Scientist: How does an antibody grip a site that mixes nonpolar helix faces, acidic side chains and a loop carrying both charges? That is the problem posed by this Campylobacter HicA family toxin, from a type II toxin-antitoxin system.

The target is: MITKDNLKQVLENLGFKNKNENYVKTINNYTLLIDYKNQSINYPKEIKIHDKTTSNFSHPENFVVFECVHRLLEKGYKAEHLELEPKWNLGRDKKRW

The starting Fv is: VH: EVQLQQSGGELAKPGASVKMSCKSSGYTFTDYNMHWAKQAAGAGLEWIGYIDPEDGDTAYNAAFKGKATLAADKSSSTAYMAAAALTSEDSAVYYCARLSGDDGSYWGQGTTLTVSS VL: DVLMTQAPLTLPVSLGDQASISCRSSQAYISRDGDFPLEWYLQKPGQSPALLIYKASNRASGVPDRFSGSGSGTDFTLKISRVEAEDLGVYYCFQRMETPYTFGGGTKLEIK

Structure prediction before any mutation:
Amino acid sequence: MITKDNLKQVLENLGFKNKNENYVKTINNYTLLIDYKNQSINYPKEIKIHDKTTSNFSHPENFVVFECVHRLLEKGYKAEHLELEPKWNLGRDKKRW
Amino acid sequence: EVQLQQSGGELAKPGASVKMSCKSSGYTFTDYNMHWAKQAAGAGLEWIGYIDPEDGDTAYNAAFKGKATLAADKSSSTAYMAAAALTSEDSAVYYCARLSGDDGSYWGQGTTLTVSS
Amino acid sequence: DVLMTQAPLTLPVSLGDQASISCRSSQAYISRDGDFPLEWYLQKPGQSPALLIYKASNRASGVPDRFSGSGSGTDFTLKISRVEAEDLGVYYCFQRMETPYTFGGGTKLEIK
């Protein structure tokens, strides 16, 4: 899977361009950016993000989420139709715990 | 055991109204929302909405706003769906359901509504 | 509204075959946790729908282990490893990620 160690290679394979330690790709006028200086994942503003910790480098699963977003944008999903880290009551349709 | 027992089939004329019931047993009625779904003959399932029996709060699919009205009676553990201004397009089987995921999903046997011209 | 698109619409099989049914959503929900309120139902002829799978991959009580669910994001799959006669009917996926909750259009599993 994607890790800090292989991230640059993955980004190059996905067609991101390195500009001064920022890896950037634009898909259908949406810009994805990996900012190595600030160690952050910058998503298009149209994507709803329920938990901002999905944008840091401290959690390796964040790179997997990022790759998923890239894949969906390439398939033609609109950024406003993507939500990251939504919270649901998965066990019940009302009953309180 | 959880059971949802729906009222008998209905035959109605265009322009009329109908009210069907869904009596629950085997669980605390107010702990779960009651959902309703429509299935026209030979067609798939369509979600109508739900009611929270504790306080009467509802959510509706916009396609059924103004057509369907959901109600619940705590004292009899019974949910109701009323449909107004009936047309032939309202002919369907209507289900009530408790949709709870890991607490199980339970469906009534369905109530058949036939709106004859 | 979230549109759930099922494929195929009709799935003819021989008894004992593996069957695979797909369900694709028009909106994507991406979570590190992987738990999604997506369900699979089987409606046998003349019966009410019965729950097979909840949270995309969890079998409901009493459901044989030949049924399995998988998927996340937009693409979800129900597999039946060895189709039996009692498995015939119409399969629906159902999303409870946002209202209005929506069913897929259904997949009829039938014998060749």

Colleague: Every structure here is modelled, and every outcome is a prediction from those models, not a measurement. H: and L: mark the antibody's heavy and light chains, each numbered sequentially. Unprefixed residues belong to the target.

Scientist: The first round takes L:isoleucine 30 to threonine and L:arginine 32 to lysine. What do the original residues touch?

Colleague: Both sit in CDR-L1. L:Ile30 packs against Val65, Cys68, Leu72 and Leu84, with backbone hydrogen bonds to Glu83 and Glu85. L:Arg32 forms salt bridges with Asp51 and Glu85 and hydrogen bonds to Thr53 and Asn62. Predicted binding is weaker, and no reliable pose emerges. Threonine offers less nonpolar surface and lysine fewer hydrogen-bond donors, so either could be responsible.

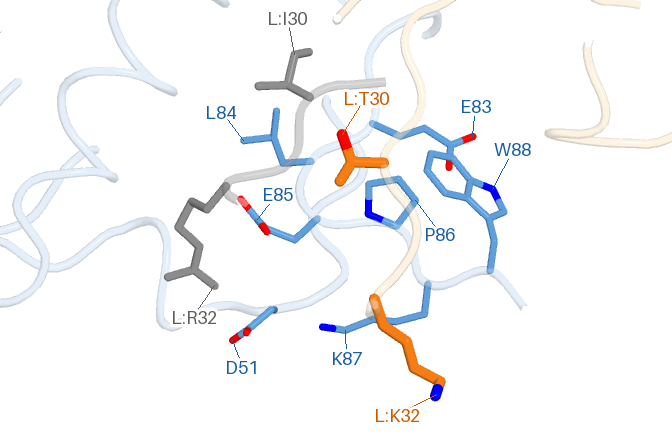
L:Thr30 and L:Lys32 overlaid on the earlier pose near Asp51, Leu84 and Glu85, with old side chains gray, new ones orange and target residues blue. Only one of the repeated predictions is pictured each time, with dashes for its possible hydrogen bonds; the text counts only contacts that most of the models share.

Scientist: What about L:alanine 28 to leucine with L:proline 37 to leucine?

Colleague: L:Ala28 pairs its backbone with His81 and Glu83, while L:Pro37 rests against Trp88 and Leu90. Predicted affinity is lower, and the model cannot place the antibody confidently. Added bulk or the loss of proline's rigidity might disturb CDR-L1.

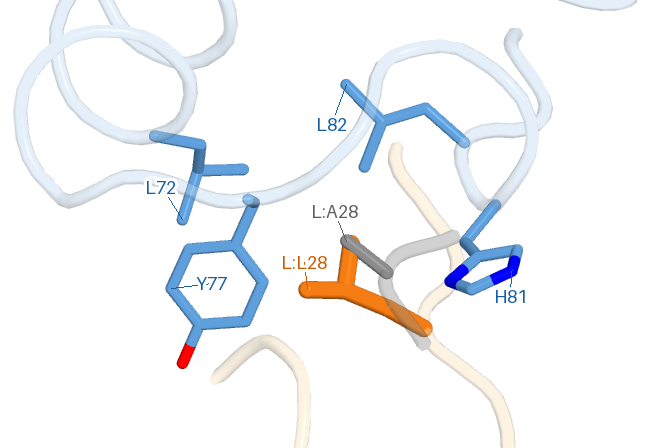
L:alanine 28 to leucine, with Leu72, Tyr77, His81 and Leu82.

Scientist: And L:glutamine 27 to histidine?

Colleague: This CDR-L1 glutamine lies against His81. The replacement is predicted to be advantageous, giving us a new lead. Histidine touches the same partner, perhaps fitting better as one flat ring against another.

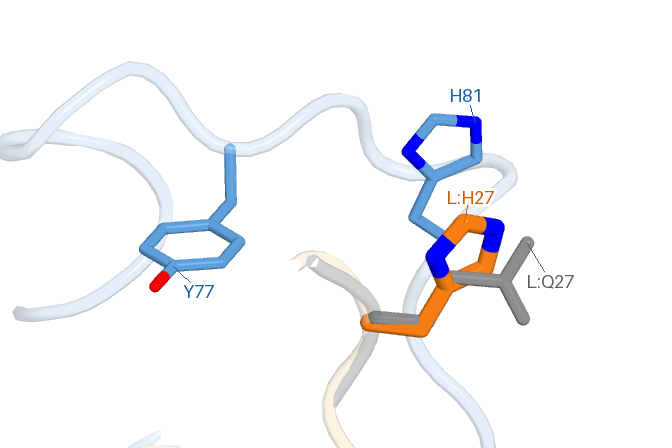
L:glutamine 27 to histidine, with Tyr77 and His81.

Scientist: Suppose we take H:asparagine 33 to isoleucine and L:histidine 27 to glutamine.

Colleague: H:Asn33, in CDR-H1, hydrogen bonds to Asp93 and packs against it and Lys94. L:His27 contacts His81. Predicted binding is weaker than for the current lead, with no dependable pose. Isoleucine's side chain cannot hydrogen bond, but the reversal at L:27 may also contribute.

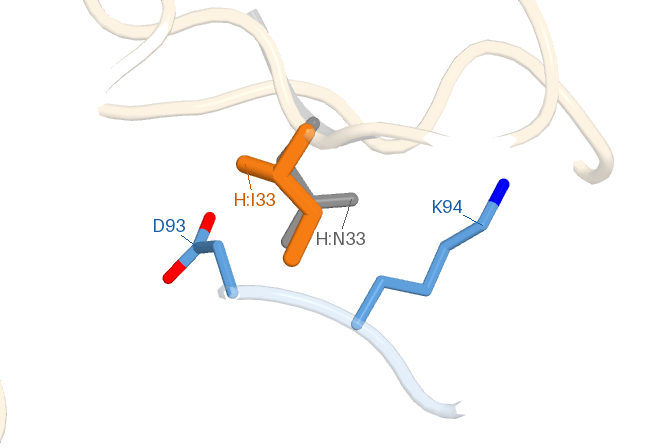
H:asparagine 33 to isoleucine, overlaid on the earlier pose beside Asp93 and Lys94.

Scientist: How does L:serine 31 to aspartate fare alongside L:proline 37 to leucine?

Colleague: The serine grazes Glu85, and the proline lies on Trp88 and Leu90. Predicted affinity is much lower, and the pose is uncertain. Aspartate may repel Glu85, although L:Leu37 is also suspect, having now appeared in both of these poorly placed pairs.

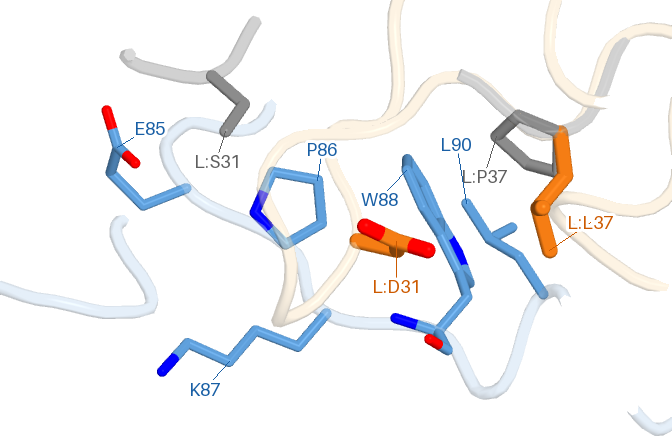
L:Asp31 and L:Leu37 overlaid on the earlier pose near Glu85, Trp88 and Leu90.

Scientist: What happens with H:aspartate 102 to glycine plus L:histidine 27 to glutamine?

Colleague: The aspartate, in CDR-H3, only brushes Leu90 and Gly91, and the histidine packs on His81. Together the replacements are predicted to be damaging. Glycine makes no lasting contact, glutamine still meets His81, and heavy-chain hydrogen bonds to Asp93 and Lys94 disappear. Undoing the earlier histidine gain could be explanation enough.

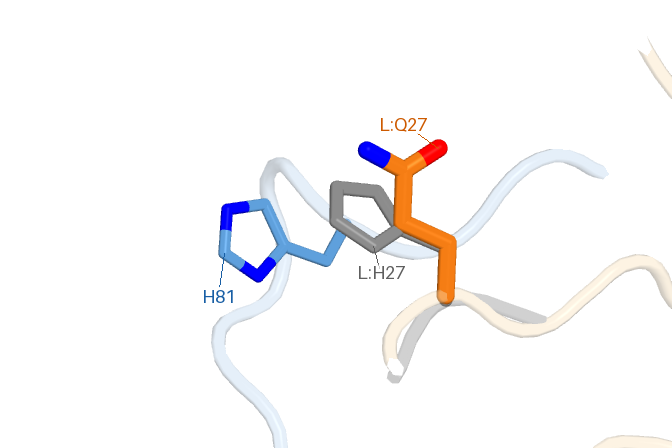
L:histidine 27 to glutamine, with His81.

Scientist: And H:aspartate 102 to valine, alone?

Colleague: Starting from that same light touch on Leu90 and Gly91, predicted affinity is essentially unchanged, so the current lead stays. Valine is just as peripheral, suggesting that the charge here matters little.

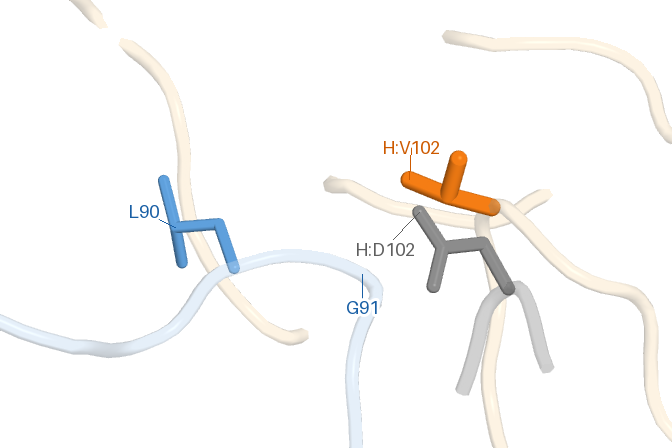
H:aspartate 102 to valine, with Leu90 and Gly91.

Scientist: What does L:isoleucine 30 to aspartate do?

Colleague: It changes the side chain nestled among Val65, Cys68, Leu72 and Leu84. Predicted binding is far weaker, and no convincing pose is found. Burying a carboxylate in a nonpolar pocket flanked by glutamates is probably costly.

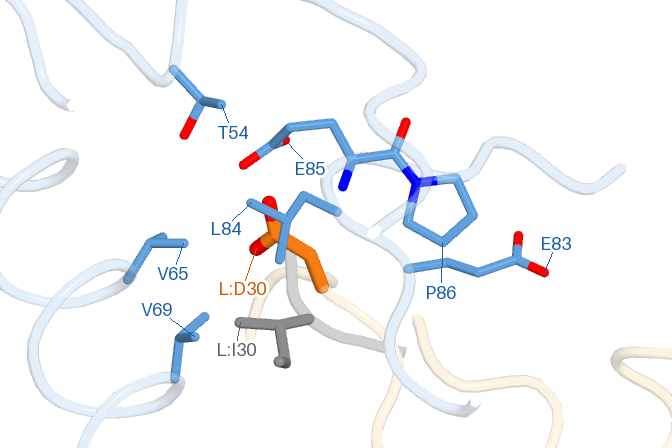
L:isoleucine 30 to aspartate, overlaid on the earlier pose near Val65, Glu83, Leu84 and Glu85.

Scientist: Consider L:aspartate 33 to asparagine with L:phenylalanine 36 to glycine.

Colleague: Within CDR-L1, the aspartate has no stable partner, and the phenylalanine now only skims Trp88 and Leu90. Predicted affinity is higher, and both are carried forward. Asparagine remains unengaged, and glycine grazes Trp88. The heavy chain gains contacts with Arg92 and Asp93 while losing some with Lys94. Less negative charge or a more flexible loop might help, but the local contacts don't explain the gain.

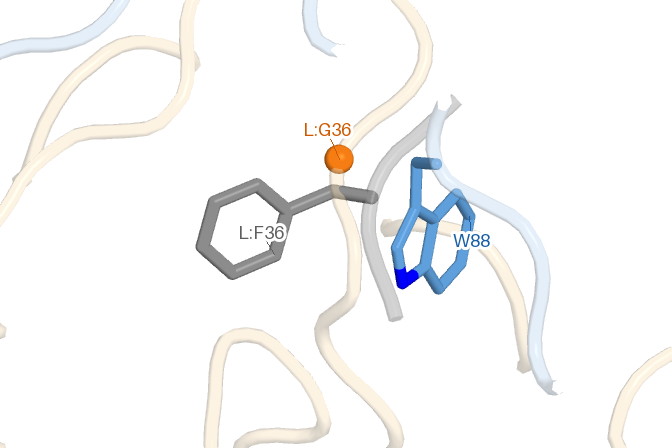
L:phenylalanine 36 to glycine, with Trp88.

Scientist: What of H:aspartate 52 to asparagine, L:alanine 28 to leucine and L:isoleucine 30 to phenylalanine together?

Colleague: In the current lead, H:Asp52 of CDR-H2 forms a salt bridge with Arg92. L:Ala28 pairs with the target's backbone, and L:Ile30 occupies the pocket. The combination is predicted to be damaging. The pose shifts and the salt bridge goes. Leucine adds packing on Leu72 and Leu82, but phenylalanine keeps only Val65 of the pocket residues. Its ring may fit poorly, though nothing isolates that effect.

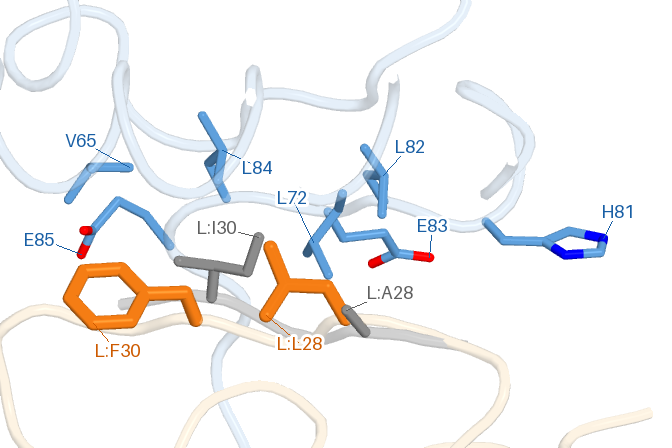
L:Leu28 and L:Phe30, with Val65, Leu72, Leu82 and Leu84.

Scientist: How about L:tyrosine 29 to phenylalanine and L:glutamate 98 to histidine?

Colleague: The tyrosine packs on Glu83 and Pro86. The glutamate, in CDR-L3, has no steady contact, though it lay near Glu83 in the starting design. Predicted binding is stronger, making this the current lead. Phenylalanine keeps both partners, histidine hydrogen bonds to Glu83, and L:Ile30 regains Leu72. Exchanging an acid for a donor near Glu83 plausibly helps, as may the altered ring.

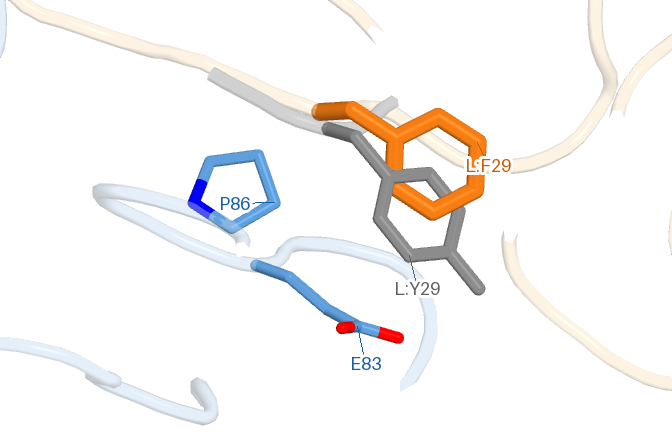
L:tyrosine 29 to phenylalanine, with Glu83 and Pro86.

Scientist: Now take L:phenylalanine 29 to tyrosine, L:proline 37 to phenylalanine and L:histidine 98 to arginine.

Colleague: The existing residues contact Glu83 and Pro86, Trp88, and Glu83, respectively. Predicted affinity is lower, so none is kept. Tyrosine adds Trp88, phenylalanine adds Leu90, and arginine forms a salt bridge with Glu83. However, L:Ala28 loses Leu82, L:Ile30 loses Leu72 and L:Met97 loses Pro86. The new contacts may come at the expense of that close packing.

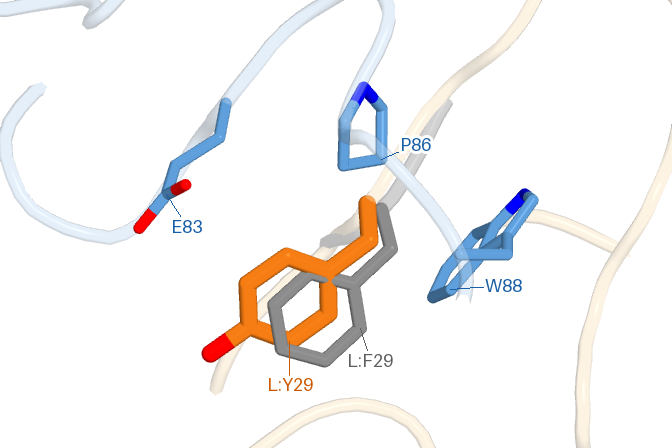
L:phenylalanine 29 to tyrosine, with Glu83, Pro86 and Trp88.

Scientist: And H:aspartate 102 to glycine with L:alanine 56 to valine?

Colleague: The aspartate brushes Leu90, and the alanine, in CDR-L2, has no regular target contact. This pair is predicted to be advantageous and joins the lead. Neither new residue holds the target, although L:Arg96 gains packing on Trp88. Any effect is presumably indirect, and neither replacement can take sole credit.

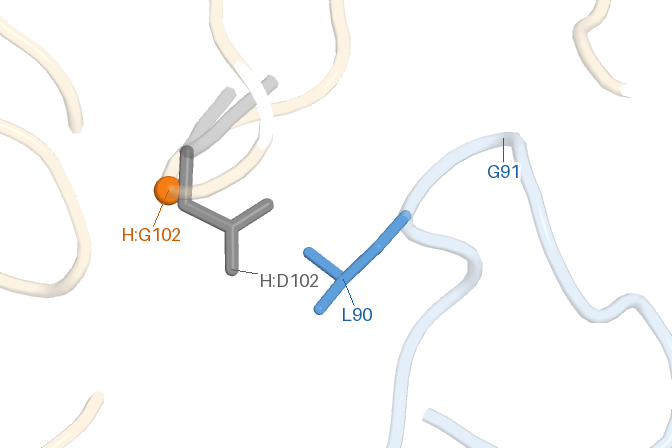
H:aspartate 102 to glycine, with Leu90 and Gly91.

Scientist: What does L:histidine 27 to glutamine do by itself here?

Colleague: The histidine is still lying against His81. With glutamine, predicted binding is much weaker, and histidine stays. Glutamine also reaches His81, but L:Arg96 loses its packing on Trp88. The preference for a ring agrees with earlier rounds, though the contacts hardly account for its size.

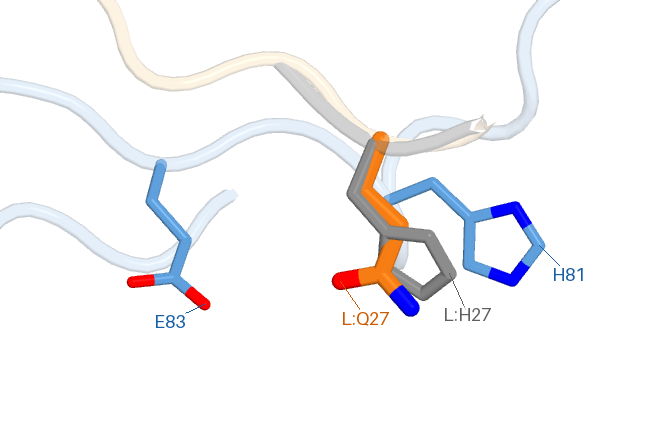
L:histidine 27 to glutamine, with His81 and Glu83.

Scientist: Suppose we combine H:aspartate 31 to glutamate, H:aspartate 52 to lysine and H:leucine 99 to proline.

Colleague: H:Asp31 in CDR-H1 skims Gly91 and Arg92, H:Asp52 now forms a salt bridge with Lys94, and H:Leu99 in CDR-H3 grazes Leu90. Predicted affinity is higher, and all three enter the lead. Glutamate pairs its backbone with Asp93, lysine has no stable partner, and proline lightly touches Leu90 and Gly91. H:Asn33 now packs on Gly91, and L:Arg96 hydrogen bonds to Leu90's backbone. Better seating of this target loop may outweigh the lost salt bridge.

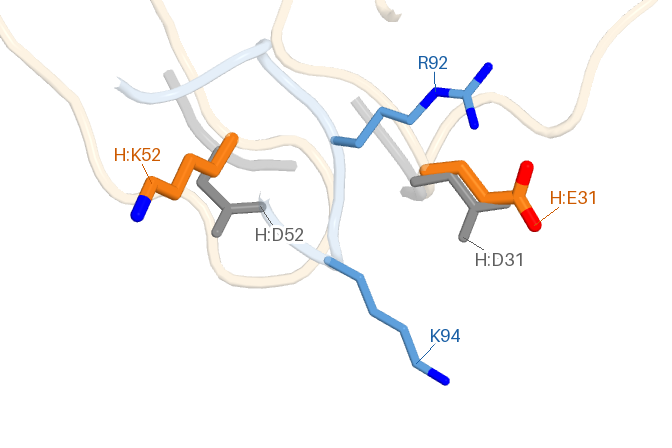
H:Glu31 and H:Lys52, with Arg92 and Lys94.

Scientist: What about L:isoleucine 30 to proline and L:methionine 97 to arginine?

Colleague: The isoleucine fills its pocket and pairs with the backbone of Glu83 and Glu85. The methionine, in CDR-L3, covers Pro86, Lys87 and Trp88. These replacements are predicted to be severely damaging. Proline, lacking an amide hydrogen, loses the Glu83 bond, along with packing on Val65 and Leu72. Arginine gains a salt bridge with Glu83 but leaves Lys87 and Trp88. Both losses probably matter.

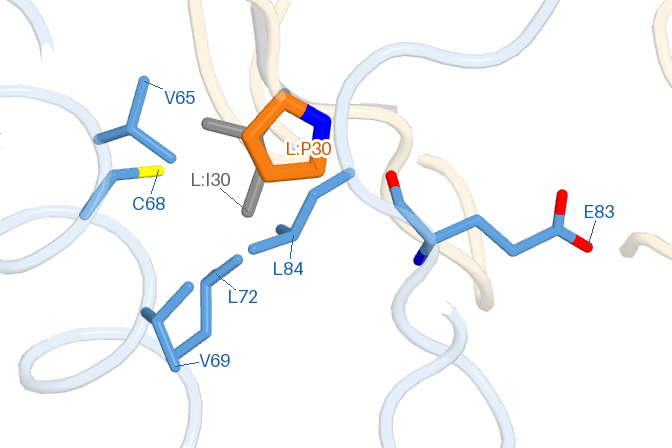
L:isoleucine 30 to proline, with Val65, Cys68, Leu72, Glu83 and Leu84.

Scientist: And H:tyrosine 32 to phenylalanine?

Colleague: This CDR-H1 tyrosine packs on Arg92 and hydrogen bonds to it. The replacement is predicted to be tolerated, with about the same affinity, and is not adopted. The ring still packs, and H:Glu31 gains a salt bridge with Arg92, perhaps offsetting the missing hydrogen bond.

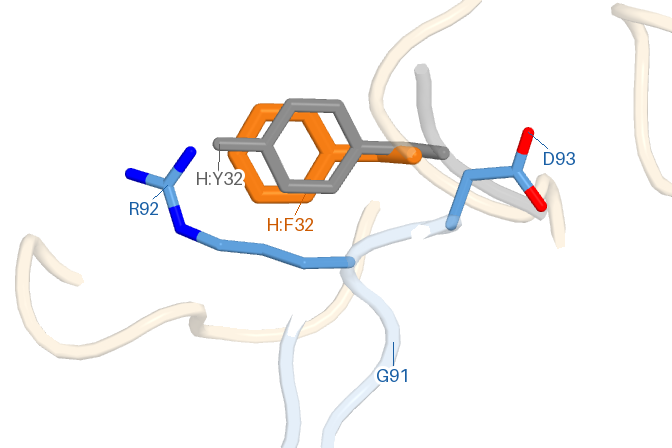
H:tyrosine 32 to phenylalanine, with Gly91, Arg92 and Asp93.

Scientist: How do L:glycine 36 to arginine and L:arginine 96 to tyrosine fare?

Colleague: The glycine grazes Trp88. L:Arg96, in CDR-L3, packs on Trp88 and Leu90 and hydrogen bonds to the backbone of Asn89 and Leu90. Predicted affinity is far lower. L:Arg36 only brushes Trp88, while L:Tyr96 packs on the target's own Arg96 instead of the former partners. Losing that grip on the loop is the likelier cause, though the replacements aren't separated.

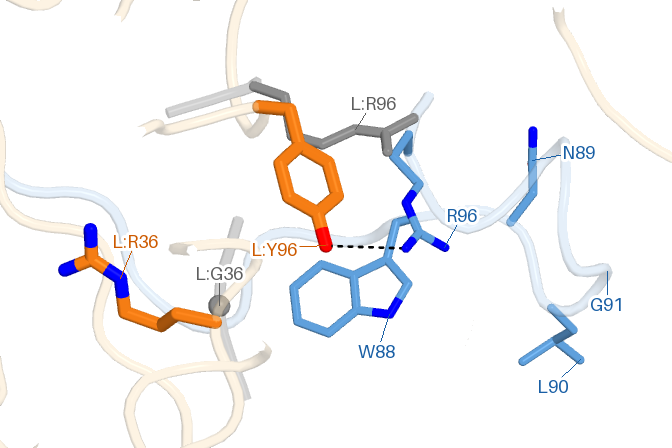
L:Arg36 and L:Tyr96, with the target's Trp88, Asn89, Leu90 and Arg96.

Scientist: Which design comes out best overall?

Colleague: The lead that acquired H:Glu31, H:Lys52 and H:Pro99. It also carries H:Gly102, L:His27, L:Phe29, L:Asn33, L:Gly36, L:Val56 and L:His98. Its interface is modelled confidently, and predicted binding is far stronger than at the start.

Its sequence is: VH: EVQLQQSGGELAKPGASVKMSCKSSGYTFTEYNMHWAKQAAGAGLEWIGYIKPEDGDTAYNAAFKGKATLAADKSSSTAYMAAAALTSEDSAVYYCARPSGGDGSYWGQGTTLTVSS VL: DVLMTQAPLTLPVSLGDQASISCRSSHAFISRNGDGPLEWYLQKPGQSPALLIYKVSNRASGVPDRFSGSGSGTDFTLKISRVEAEDLGVYYCFQRMHTPYTFGGGTKLEIK

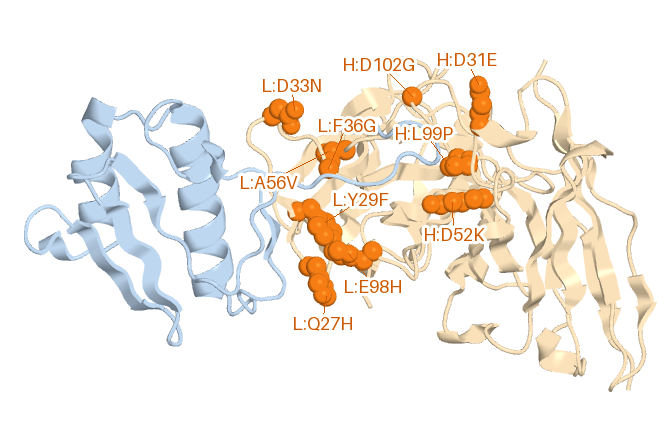
The whole final complex, with the target pale blue, the binder pale orange and side chains that differ from the start as orange spheres.

Scientist: So what does this target want from a binder?

Colleague: The predictions favor a CDR-L1 whose backbone pairs with His81, Glu83 and Glu85, with a branched nonpolar side chain at L:30 filling the pocket of Val65, Cys68, Leu72 and Leu84. Histidine at L:27 is preferred against His81. The best design also offers arginine at L:32 to Asp51 and Glu85, an aromatic ring at L:29 to Pro86, and a hydrogen-bonding histidine at L:98 to Glu83.

Along the target's loop, the favored arrangement has L:Pro37, L:Met97 and L:Arg96 around Trp88, with that arginine bonding to the backbone. CDR-H1 follows Gly91 to Asp93, an aromatic ring at H:32 lies on Arg92, and H:Asp103 pairs with its charge.

Above all, the predictions argue against an acid at L:30. On evidence from combined replacements, they also discourage threonine, proline or phenylalanine there, an acid at L:31, larger residues at L:37, and giving up close packing or backbone hydrogen bonds for an extra salt bridge.